# An antibody against a P-II nitrogen regulator, side chain by side chain

An arginine sits on a helix of the target, a bacterial P-II family nitrogen regulator, offering a positive charge, hydrogen-bond donors and a long carbon stem. The site around it includes a proline, acidic side chains and hydrophobic residues from both helix and strand.

The target sequence is: MKEIKAFIRPNMLDAVLRALHEHPAFPGVTVLSVRGFGKVADRGPGTGYDTTEMAKLECIVDDEMADDVAVVIRDNASTGRPGDGKITISTLETVIRIRTGESGSSAIA

The starting antibody Fv is: VH: QVQLVQSGAEVKKPGSSVKVSCKASGGSFNIYAMHWVRQAPGQGLEWMGEIVSMFSYTDYNQRFKGRVTITADESTSTAYMELSSLRSEDTAVYYCARIDPRKGILGLAIWGQGTLVTVSS VL: DIVMTQTPLSLSVTPGQPASISCRSSQSLVRNNGKSQLHWYLQKPGQSPQLLIYEASNRASGVPDRFSGSGSGTDFTLKISRVEAEDVGVYYCMQGLEAPYTFGQGTKLEIK

Predicted complex (target, then binder):
């Protein structure tokens, strides 16, 4: 079981969600509004740090899907400019469906 | 089914402001971009800006810098476009538009009916 | 800003005959997913624009199969295999790659 976290530009969310919905057996995604703090070189001459609005995506997938889903997110979220965001993939020890108590792959179906 | 219904036609004097509304029904509002596009009489289409309200994200065409403000009210699923310091050249039909979230189509598949704004002295 | 250039600007077609509209962008519209962010719209007289083709070649829901899009990168074509009376209006291409999103000048299609 893998957890995928992605921080992407809000305006790229439409493309990412479309591509994820087309992916076979994709179990779904949670979307959050977050602010990132970092260097803002695009804001003109000189350097500074400020916050930027980002979309955070979280999903839980089977191990064999994780790389494919990460590539789908990357390819549909990329503009080629600084500030496109990041994707992390983490291994999960346990996943439990709250309604049924099921664990493992049946918990994400 | 997703629909966009805009506010009615307006006649304005130069130097004033106009605020056009766009109410969405039949789908998620706050996670999808709402775009504003205008069309002067007999002219082509011009993108004005977009909002993704969940993220407080806006982006504007720099040709309107300082004159256009796009906002949204998530509780009513309504987006707004306000254009200030109106000029006669701002006489146009103003459209809201978005993707079709149910189809996953990335082009602007859903358009409002348009709002005619006439700026005349 | 990405400049979108349509040709021709006006087109008069006998019913049942094919039509072809060209759209050229000032830079590549290809995103990392390999898809060109180029969309085609038809605006019938007195109506809002309607989406015909998205991402260069995909027909939108309910669009007849006589409409087809092709091209990649900077050069795109919309084809109508057999023009019908209902196809009258102004056709626009639009780039969706980067803000400000921009449209071609439009191509007015009329029936002879």
């Amino acid at each position: 079981m893998k957890e995928i976290k992605a921080f992407i530009r809000p305006n790229m969310l439409d493309a990412v969600l479309r591509a994820l919905h087309e992916h076979p057996a994709f179990p779904g995604v949670t979307v959050l509004s977050v602010r990132g703090f970092g260097k803002v070189a695009d804001r003109g001459p000189g350097t500074g740090y400020d916050t930027t609005e980002m979309a955070k995506l979280e999903c839980i997938v089977d191990d064999e899907m994780a790389d494919d889903v990460a590539v789908v997110i990357r390819d549909n979220a990329s503009t080629g400019r600084p500030g496109d965001g990041k994707i992390t993939i983490s291994t999960l020890e346990t996943v439990i469906r709250i309604r049924t108590g099921e664990s493992g792959s049946s918990a994400i179906a | 089914q997703v629909q966009l219904v805009q506010s009615g036609a307006e006649v304005k004097k130069p130097g004033s402001s106009v605020k056009v509304s766009c109410k969405a029904s039949g789908g998620s509002f706050n996670i999808y971009a709402m775009h504003w596009v205008r069309q002067a009489p007999g002219q082509g289409l011009e993108w004005m800006g977009e909002i993704v309200s969940m993220f407080s994200y806006t982006d504007y065409n720099q040709r309107f810098k300082g004159r256009v403000t796009i906002t949204a009210d998530e509780s009513t699923s309504t987006a707004y476009m306000e254009l200030s310091s109106l000029r006669s050249e701002d006489t146009a039909v103003y459209y809201c538009a978005r993707i079709d979230p149910r189809k996953g189509i990335l082009g602007l598949a859903i358009w409002g009916q348009g709002t005619l704004v006439t700026v005349s002295s | 800003d990405i400049v979108m250039t349509q040709t021709p600007l006006s087109l008069s077609v006998t019913p049942g005959q094919p039509a072809s509209i060209s759209c050229r962008s000032s830079q590549s519209l290809v995103r990392n997913n390999g898809k060109s962010q180029l969309h085609w719209y038809l605006q019938k007289p007195g109506q809002s624009p309607q989406l015909l083709i998205y991402e260069a070649s995909n027909r939108a829901s309910g669009v007849p199969d006589r409409f087809s899009g092709s091209g990649s990168g900077t050069d795109f074509t919309l084809k109508i295999s057999r023009v019908e009376a209902e196809d009258v209006g102004v056709y626009y291409c639009m780039q969706g790659l980067e803000a400000p999103y921009t449209f071609g000048q439009g191509t007015k299609l009329e029936i002879k």

HC and LC mark the antibody's heavy and light chains, each numbered sequentially rather than by an antibody convention. Every structure here, and every gain, loss or lack of change, is computed rather than measured. Each variant is compared with the parent sequence, meaning the best design up to that point.

## CDR-H3 and the light chain

What happens when one positive side chain in CDR-H3 replaces another, as in HC K103R?

Result: Predicted affinity is essentially unchanged, and the parent sequence stays. Neither lysine nor arginine keeps a steady contact with the target here. The mutation preserves the charge, and the broader tip of arginine appears to find no partner.

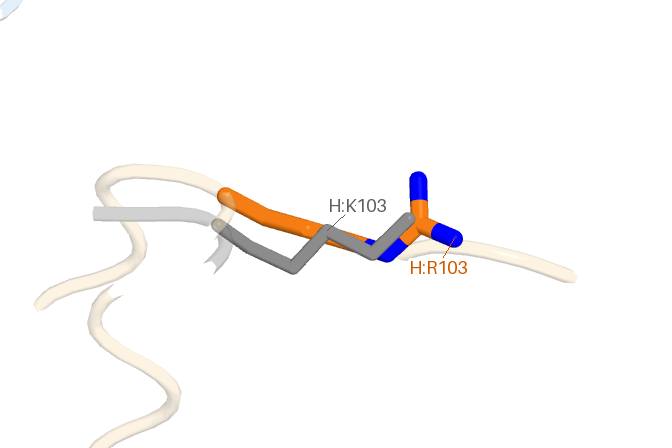
HC K103R is shown with the old side chain gray and the new one orange; target residues, blue in other close-ups, are too distant to be drawn. Only one of the repeated predictions is pictured each time, with dashes for its possible hydrogen bonds; the discussion ignores those that don't recur across predictions.

How does LC Y101D, which trades an aromatic ring in CDR-L3 for a short acid, affect the design?

Result: The variant is less likely to bind, by the model. The tyrosine only grazes target N11, so direct contact explains little, and the aspartate variant cannot be placed reliably. The ring may support neighboring loops, or a negative charge may be unwelcome here.

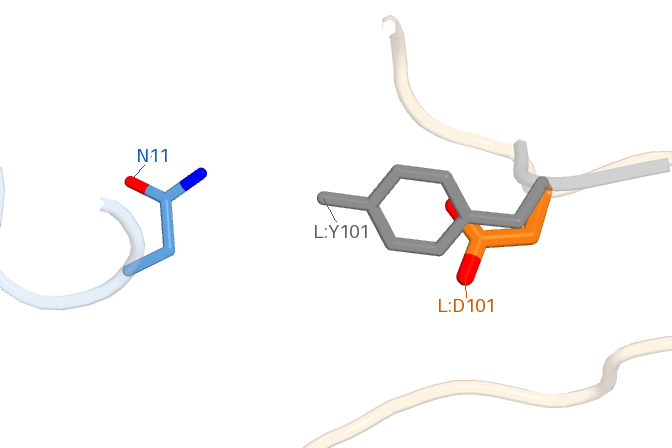
LC Y101D is shown beside target N11.

What follows from LC E55Q, which turns an acid in CDR-L2 into an amide?

Result: Predicted affinity decreases sharply. The glutamate forms a salt bridge with target R18, the helix arginine, whereas the variant has no dependable modelled arrangement. Glutamine is nearly the same size and can still form hydrogen bonds, which points to the lost charge as the likely cause in this parent sequence.

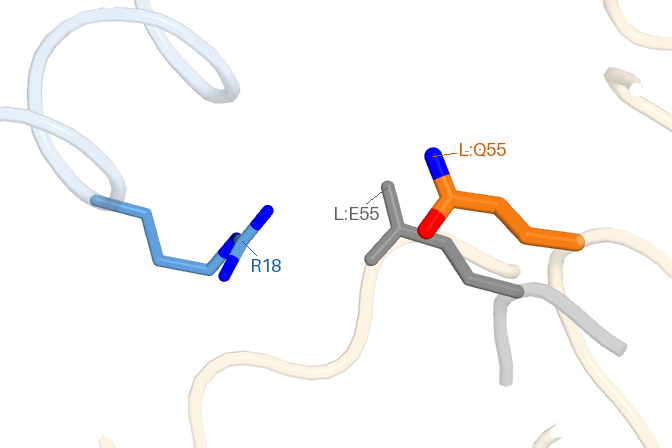
LC E55Q is shown with target R18.

## CDR-H2, CDR-H1 and CDR-L1

What does a longer polar side chain do in CDR-H2, with HC S56Q?

Result: The calculation is indifferent, so serine stays. Serine just brushes target E53, while glutamine reaches a hydrogen bond with target R35. Elsewhere, HC M54 gains packing against target S33, and LC N33 against target N76. These additions may be offset by the cost of ordering a flexible side chain and stripping its water.

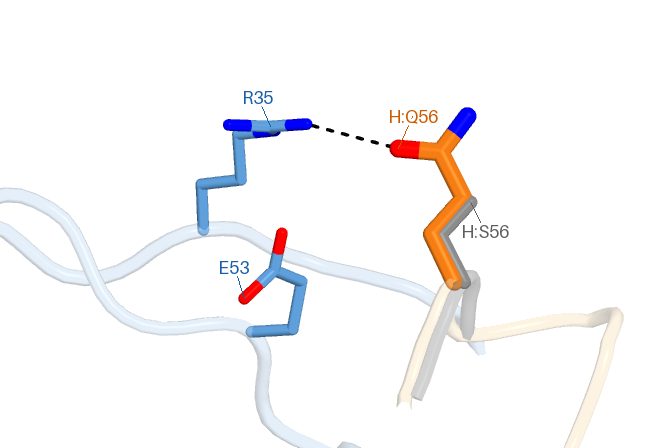
HC S56Q is shown with target R35 and E53.

How does the design respond to LC R31K, an exchange of basic residues in CDR-L1?

Result: The mutation is predicted to impair binding. Arginine lies against target M12, and with lysine the binding geometry becomes uncertain. Since both are positive, charge alone seems insufficient. The greater reach and flat guanidinium group of arginine may offer the methionine a better surface.

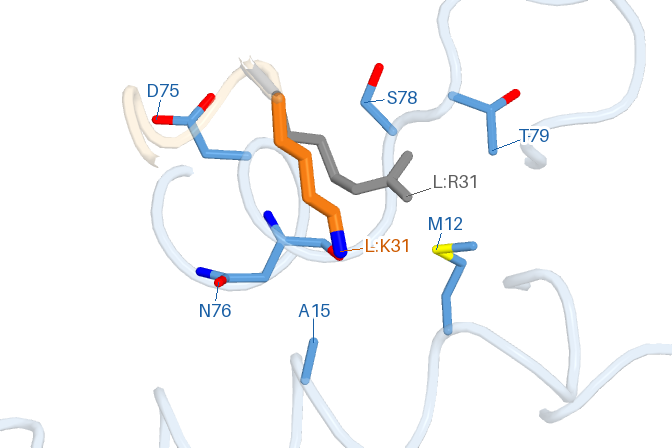
LC R31K is shown among target M12, A15, D75, N76, S78 and T79.

What about HC A33N, which puts an amide in place of a small CDR-H1 side chain?

Result: This variant is strongly disfavored by the calculation. Alanine makes only glancing contact with target D14, and asparagine yields no trustworthy structure to inspect. A plausible reading is that space is tight, leaving a larger polar group crowded or without hydrogen-bond partners.

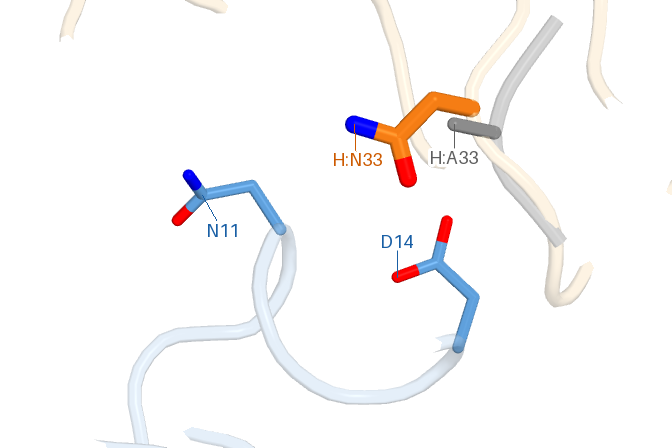
HC A33N is shown near target N11 and D14.

Back in CDR-H2, what comes of HC Y57S, which keeps a hydroxyl on a smaller side chain?

Result: The variant is much less likely to bind, by the model. Tyrosine rests against target P10 and N11, while the serine variant finds no clear placement. Aromatic rings pair well with proline, and serine is probably too short to cover that surface.

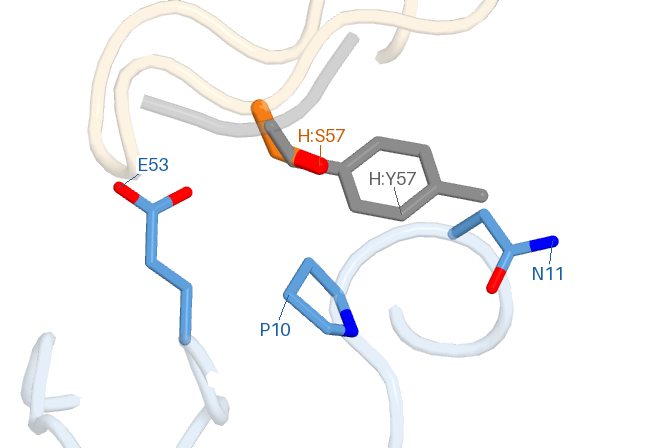
HC Y57S is shown with target P10, N11 and E53.

In the same loop, what is the effect of shortening methionine to alanine with HC M54A?

Result: Predicted affinity decreases steeply. The methionine nestles against target V31 and L32, and a backbone hydrogen bond links it to target S33. Alanine could in principle keep that bond, yet the modelled complex becomes unreliable. The side chain's hydrophobic packing may be what holds the loop against the strand.

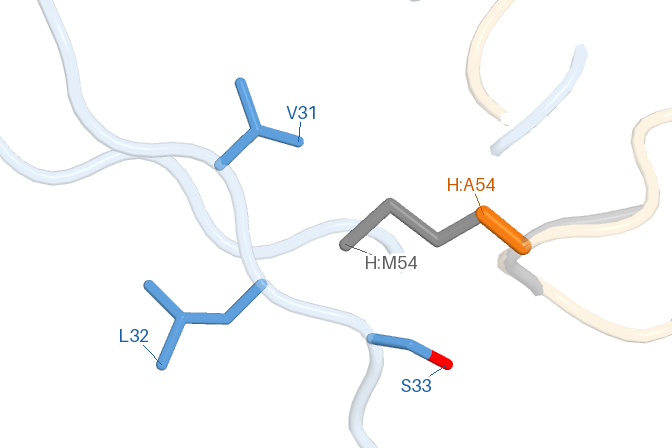
HC M54A is shown beside target V31, L32 and S33.

How does a compact hydrophobic residue fare in CDR-L1, with LC R31V?

Result: It is predicted to impair binding severely. The arginine's contact with target M12 gives way to an unresolved interface. Valine might seem a natural partner for methionine, but it is short and branches close to the backbone, so it probably cannot reach the same surface.

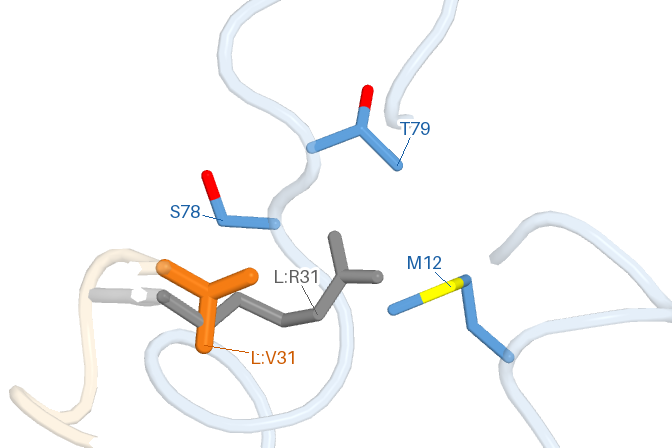
LC R31V is shown with target M12, S78 and T79.

And what of a small polar residue at that position, LC R31S?

Result: The calculation strongly disfavors it, and offers no firm picture of the complex. Serine has neither the charge of arginine nor the length that lies along target M12. Its similar fate to valine suggests that short side chains fit poorly here whatever their polarity.

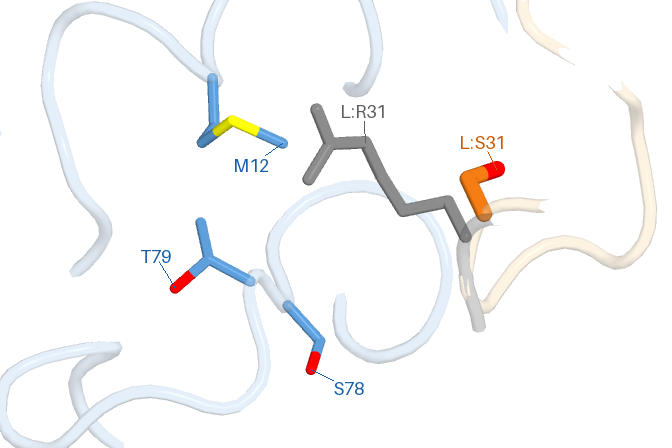
LC R31S is shown near target M12, S78 and T79.

What happens when two CDR-H2 aromatics change together, in HC F55L + HC Y57R?

Result: Predicted affinity decreases greatly. In the parent sequence, HC F55 sits in a largely hydrophobic patch formed by target P10, L13, V31, L32, S33 and A55, while HC Y57 covers target P10 and N11. Neither replacement can be located with confidence. Losing both rings probably removes much of this packing, but the blame cannot be divided between the mutations.

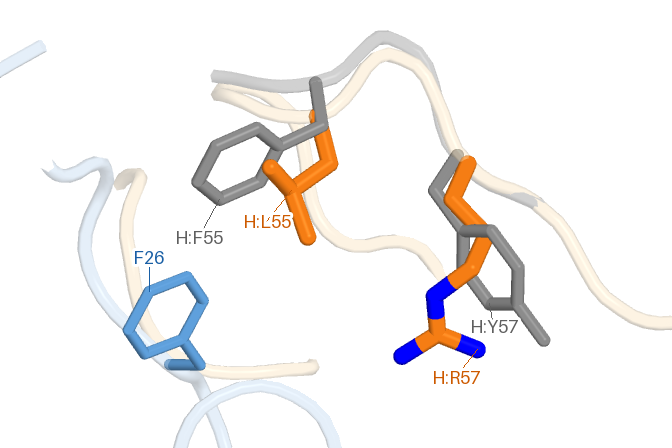
HC F55L + HC Y57R is shown with target F26, the parent antibody overlaid on the variant's pose.

Where does leucine, which reaches farther than valine, leave the design in LC R31L?

Result: The variant is far less likely to bind, by the model. No well-defined contact succeeds the one between arginine and target M12, so hydrophobicity alone appears inadequate. Lysine costs less than valine, serine or leucine, suggesting that length, positive charge or both matter here.

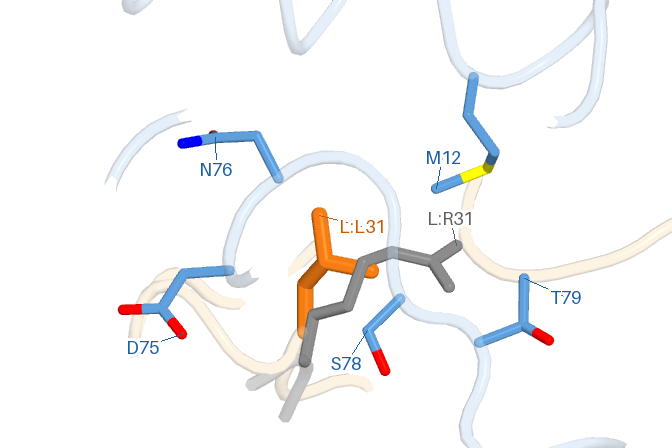
LC R31L is shown among target M12, D75, N76, S78 and T79.

What does a larger aromatic group do in CDR-H2, with HC F55W?

Result: The mutation is predicted to impair binding by a wide margin. Phenylalanine fits between target P10 and L13 on the helix and strand residues including target V31 and A55. With tryptophan, the docking is uncertain. The likely inference is that this space accepts a single ring but not a fused pair.

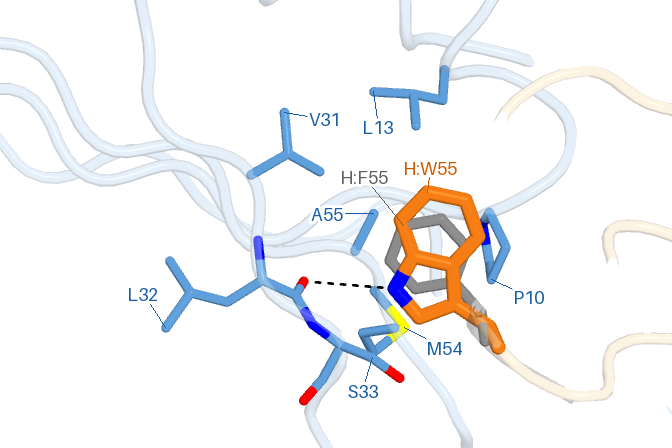
HC F55W is shown with target P10, L13, V31, L32, S33, M54 and A55.

## The loops facing the target helices

What follows from reversing a charge in CDR-H3, with HC R102E?

Result: Predicted affinity increases, and HC R102E enters the parent sequence. Neither residue holds a steady contact with the target, so the contacts do not explain the gain. Less positive charge on a loop that approaches target R18 might help, as might a change in the loop's preferred shape.

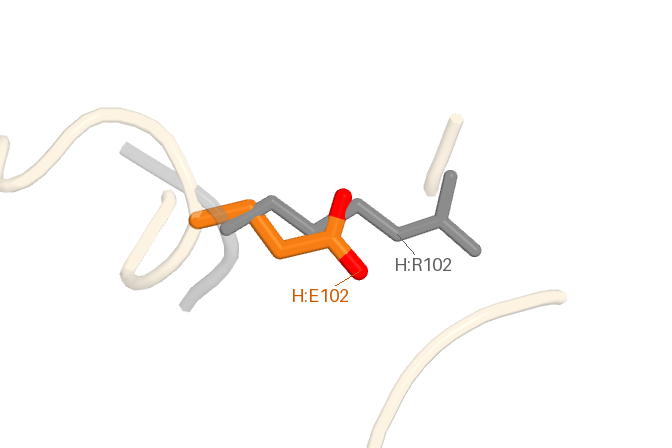
HC R102E is shown with no target residue near enough to be drawn.

How does this parent sequence take a proline in CDR-H3 and a tyrosine in CDR-L1, HC L106P + LC R31Y?

Result: The pair is heavily disfavored by the calculation and is dropped. Beforehand, the leucine lies across target D14, A15 and R18, and the arginine meets target M12; afterward, the arrangement is in doubt. Proline could remove packing and bend the loop, while tyrosine changes an already sensitive position. Either or both could be responsible.

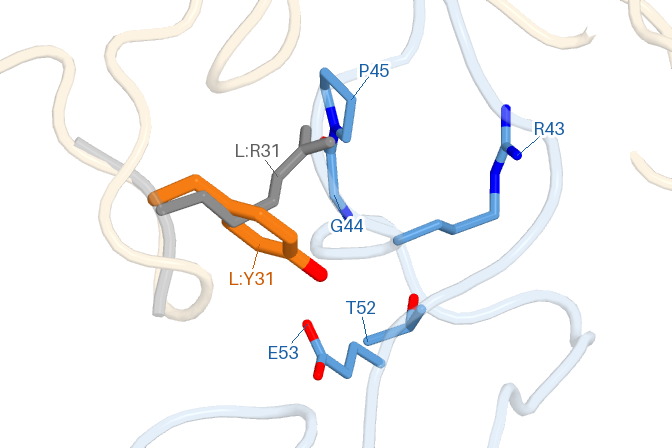
LC R31Y is shown with target R43, G44, P45, T52 and E53, the parent antibody overlaid on the variant's pose.

What about a different pair in those loops, HC G104L + LC N33S?

Result: The variant is more likely to bind, by the model, and both mutations are carried forward. HC L104 keeps the glycine's backbone hydrogen bond to target R18 and adds packing against that arginine. LC S33 retains the packing and backbone-to-backbone hydrogen bond with target D75, but gives up the asparagine's hydrogen bond to target N76.

The surroundings shift too. HC Y32 gains contact with target D14 and L17, while HC I99 leaves target D14. Target R18 acquires a hydrogen bond from LC Y54, loses its salt bridge with LC E55, and is no longer near the like charge of LC K35. Leucine covering the arginine's stem is an attractive explanation, but neither mutation is tested alone.

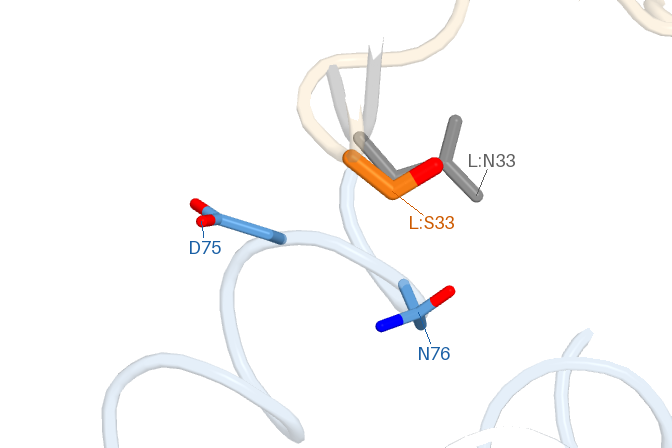
LC N33S is shown beside target D75 and N76.

What does one extra carbon do in CDR-H2, with HC V52I?

Result: The mutation is predicted to improve binding and joins the parent sequence. Valine has no lasting contact with the target, whereas isoleucine reaches target P10 and N11. HC I31 also comes to rest against target L13 and V31. Isoleucine keeps the branching of valine, so it probably fills a small gap without disturbing the loop.

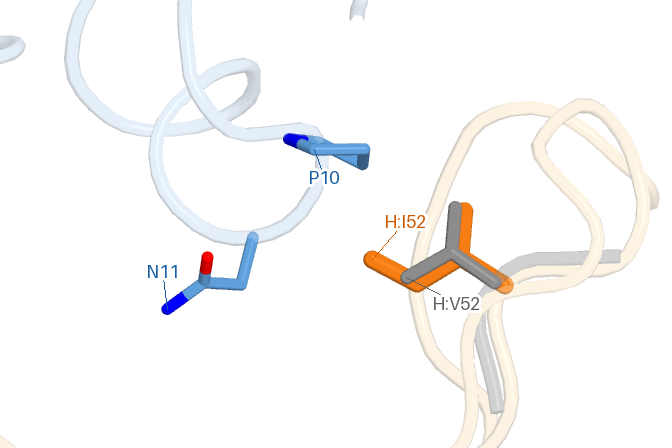
HC V52I is shown with target P10 and N11.

## The whole interface

The best design carries HC V52I + HC R102E + HC G104L + LC N33S. The calculation favors it strongly over the starting antibody, and its interface is modelled with confidence.

Its sequence is: VH: QVQLVQSGAEVKKPGSSVKVSCKASGGSFNIYAMHWVRQAPGQGLEWMGEIISMFSYTDYNQRFKGRVTITADESTSTAYMELSSLRSEDTAVYYCARIDPEKLILGLAIWGQGTLVTVSS VL: DIVMTQTPLSLSVTPGQPASISCRSSQSLVRNSGKSQLHWYLQKPGQSPQLLIYEASNRASGVPDRFSGSGSGTDFTLKISRVEAEDVGVYYCMQGLEAPYTFGQGTKLEIK

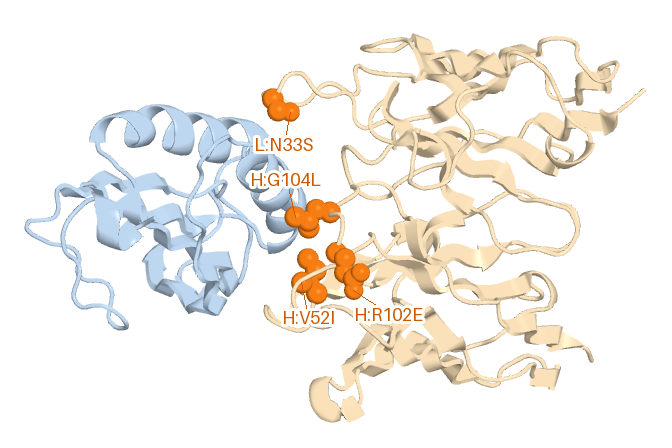
The final complex is shown with the target pale blue, the antibody pale orange and the side chains that differ from the start as orange spheres.

What, then, does this target want from a binder? Around target P10 and the V31 to S33 strand, the predictions favor closely fitted hydrophobic and aromatic side chains: isoleucine at HC 52, methionine at HC 54, phenylalanine at HC 55 and tyrosine at HC 57.

Around target R18, they favor nonpolar packing combined with polar partners. In the final model, HC L104 and HC L106 lie against the arginine, while LC Y54 and the backbone of HC K103 form hydrogen bonds to it, and LC K35 pairs with target E22. Glutamate is preferred over arginine at HC 102. It is also the safer choice at LC 55, although that salt bridge is absent from the final interface.

In CDR-L1, the favored design keeps arginine at LC 31 against target M12, a hydrogen bond from LC N32 to target S78, and a backbone link from LC S33 to target D75.

The predictions argue against replacing LC R31, trimming HC M54 or HC Y57, enlarging HC F55, and placing asparagine at HC 33 or aspartate at LC 101. They favor preserving the existing packing and adding modest hydrophobic bulk where the target leaves room.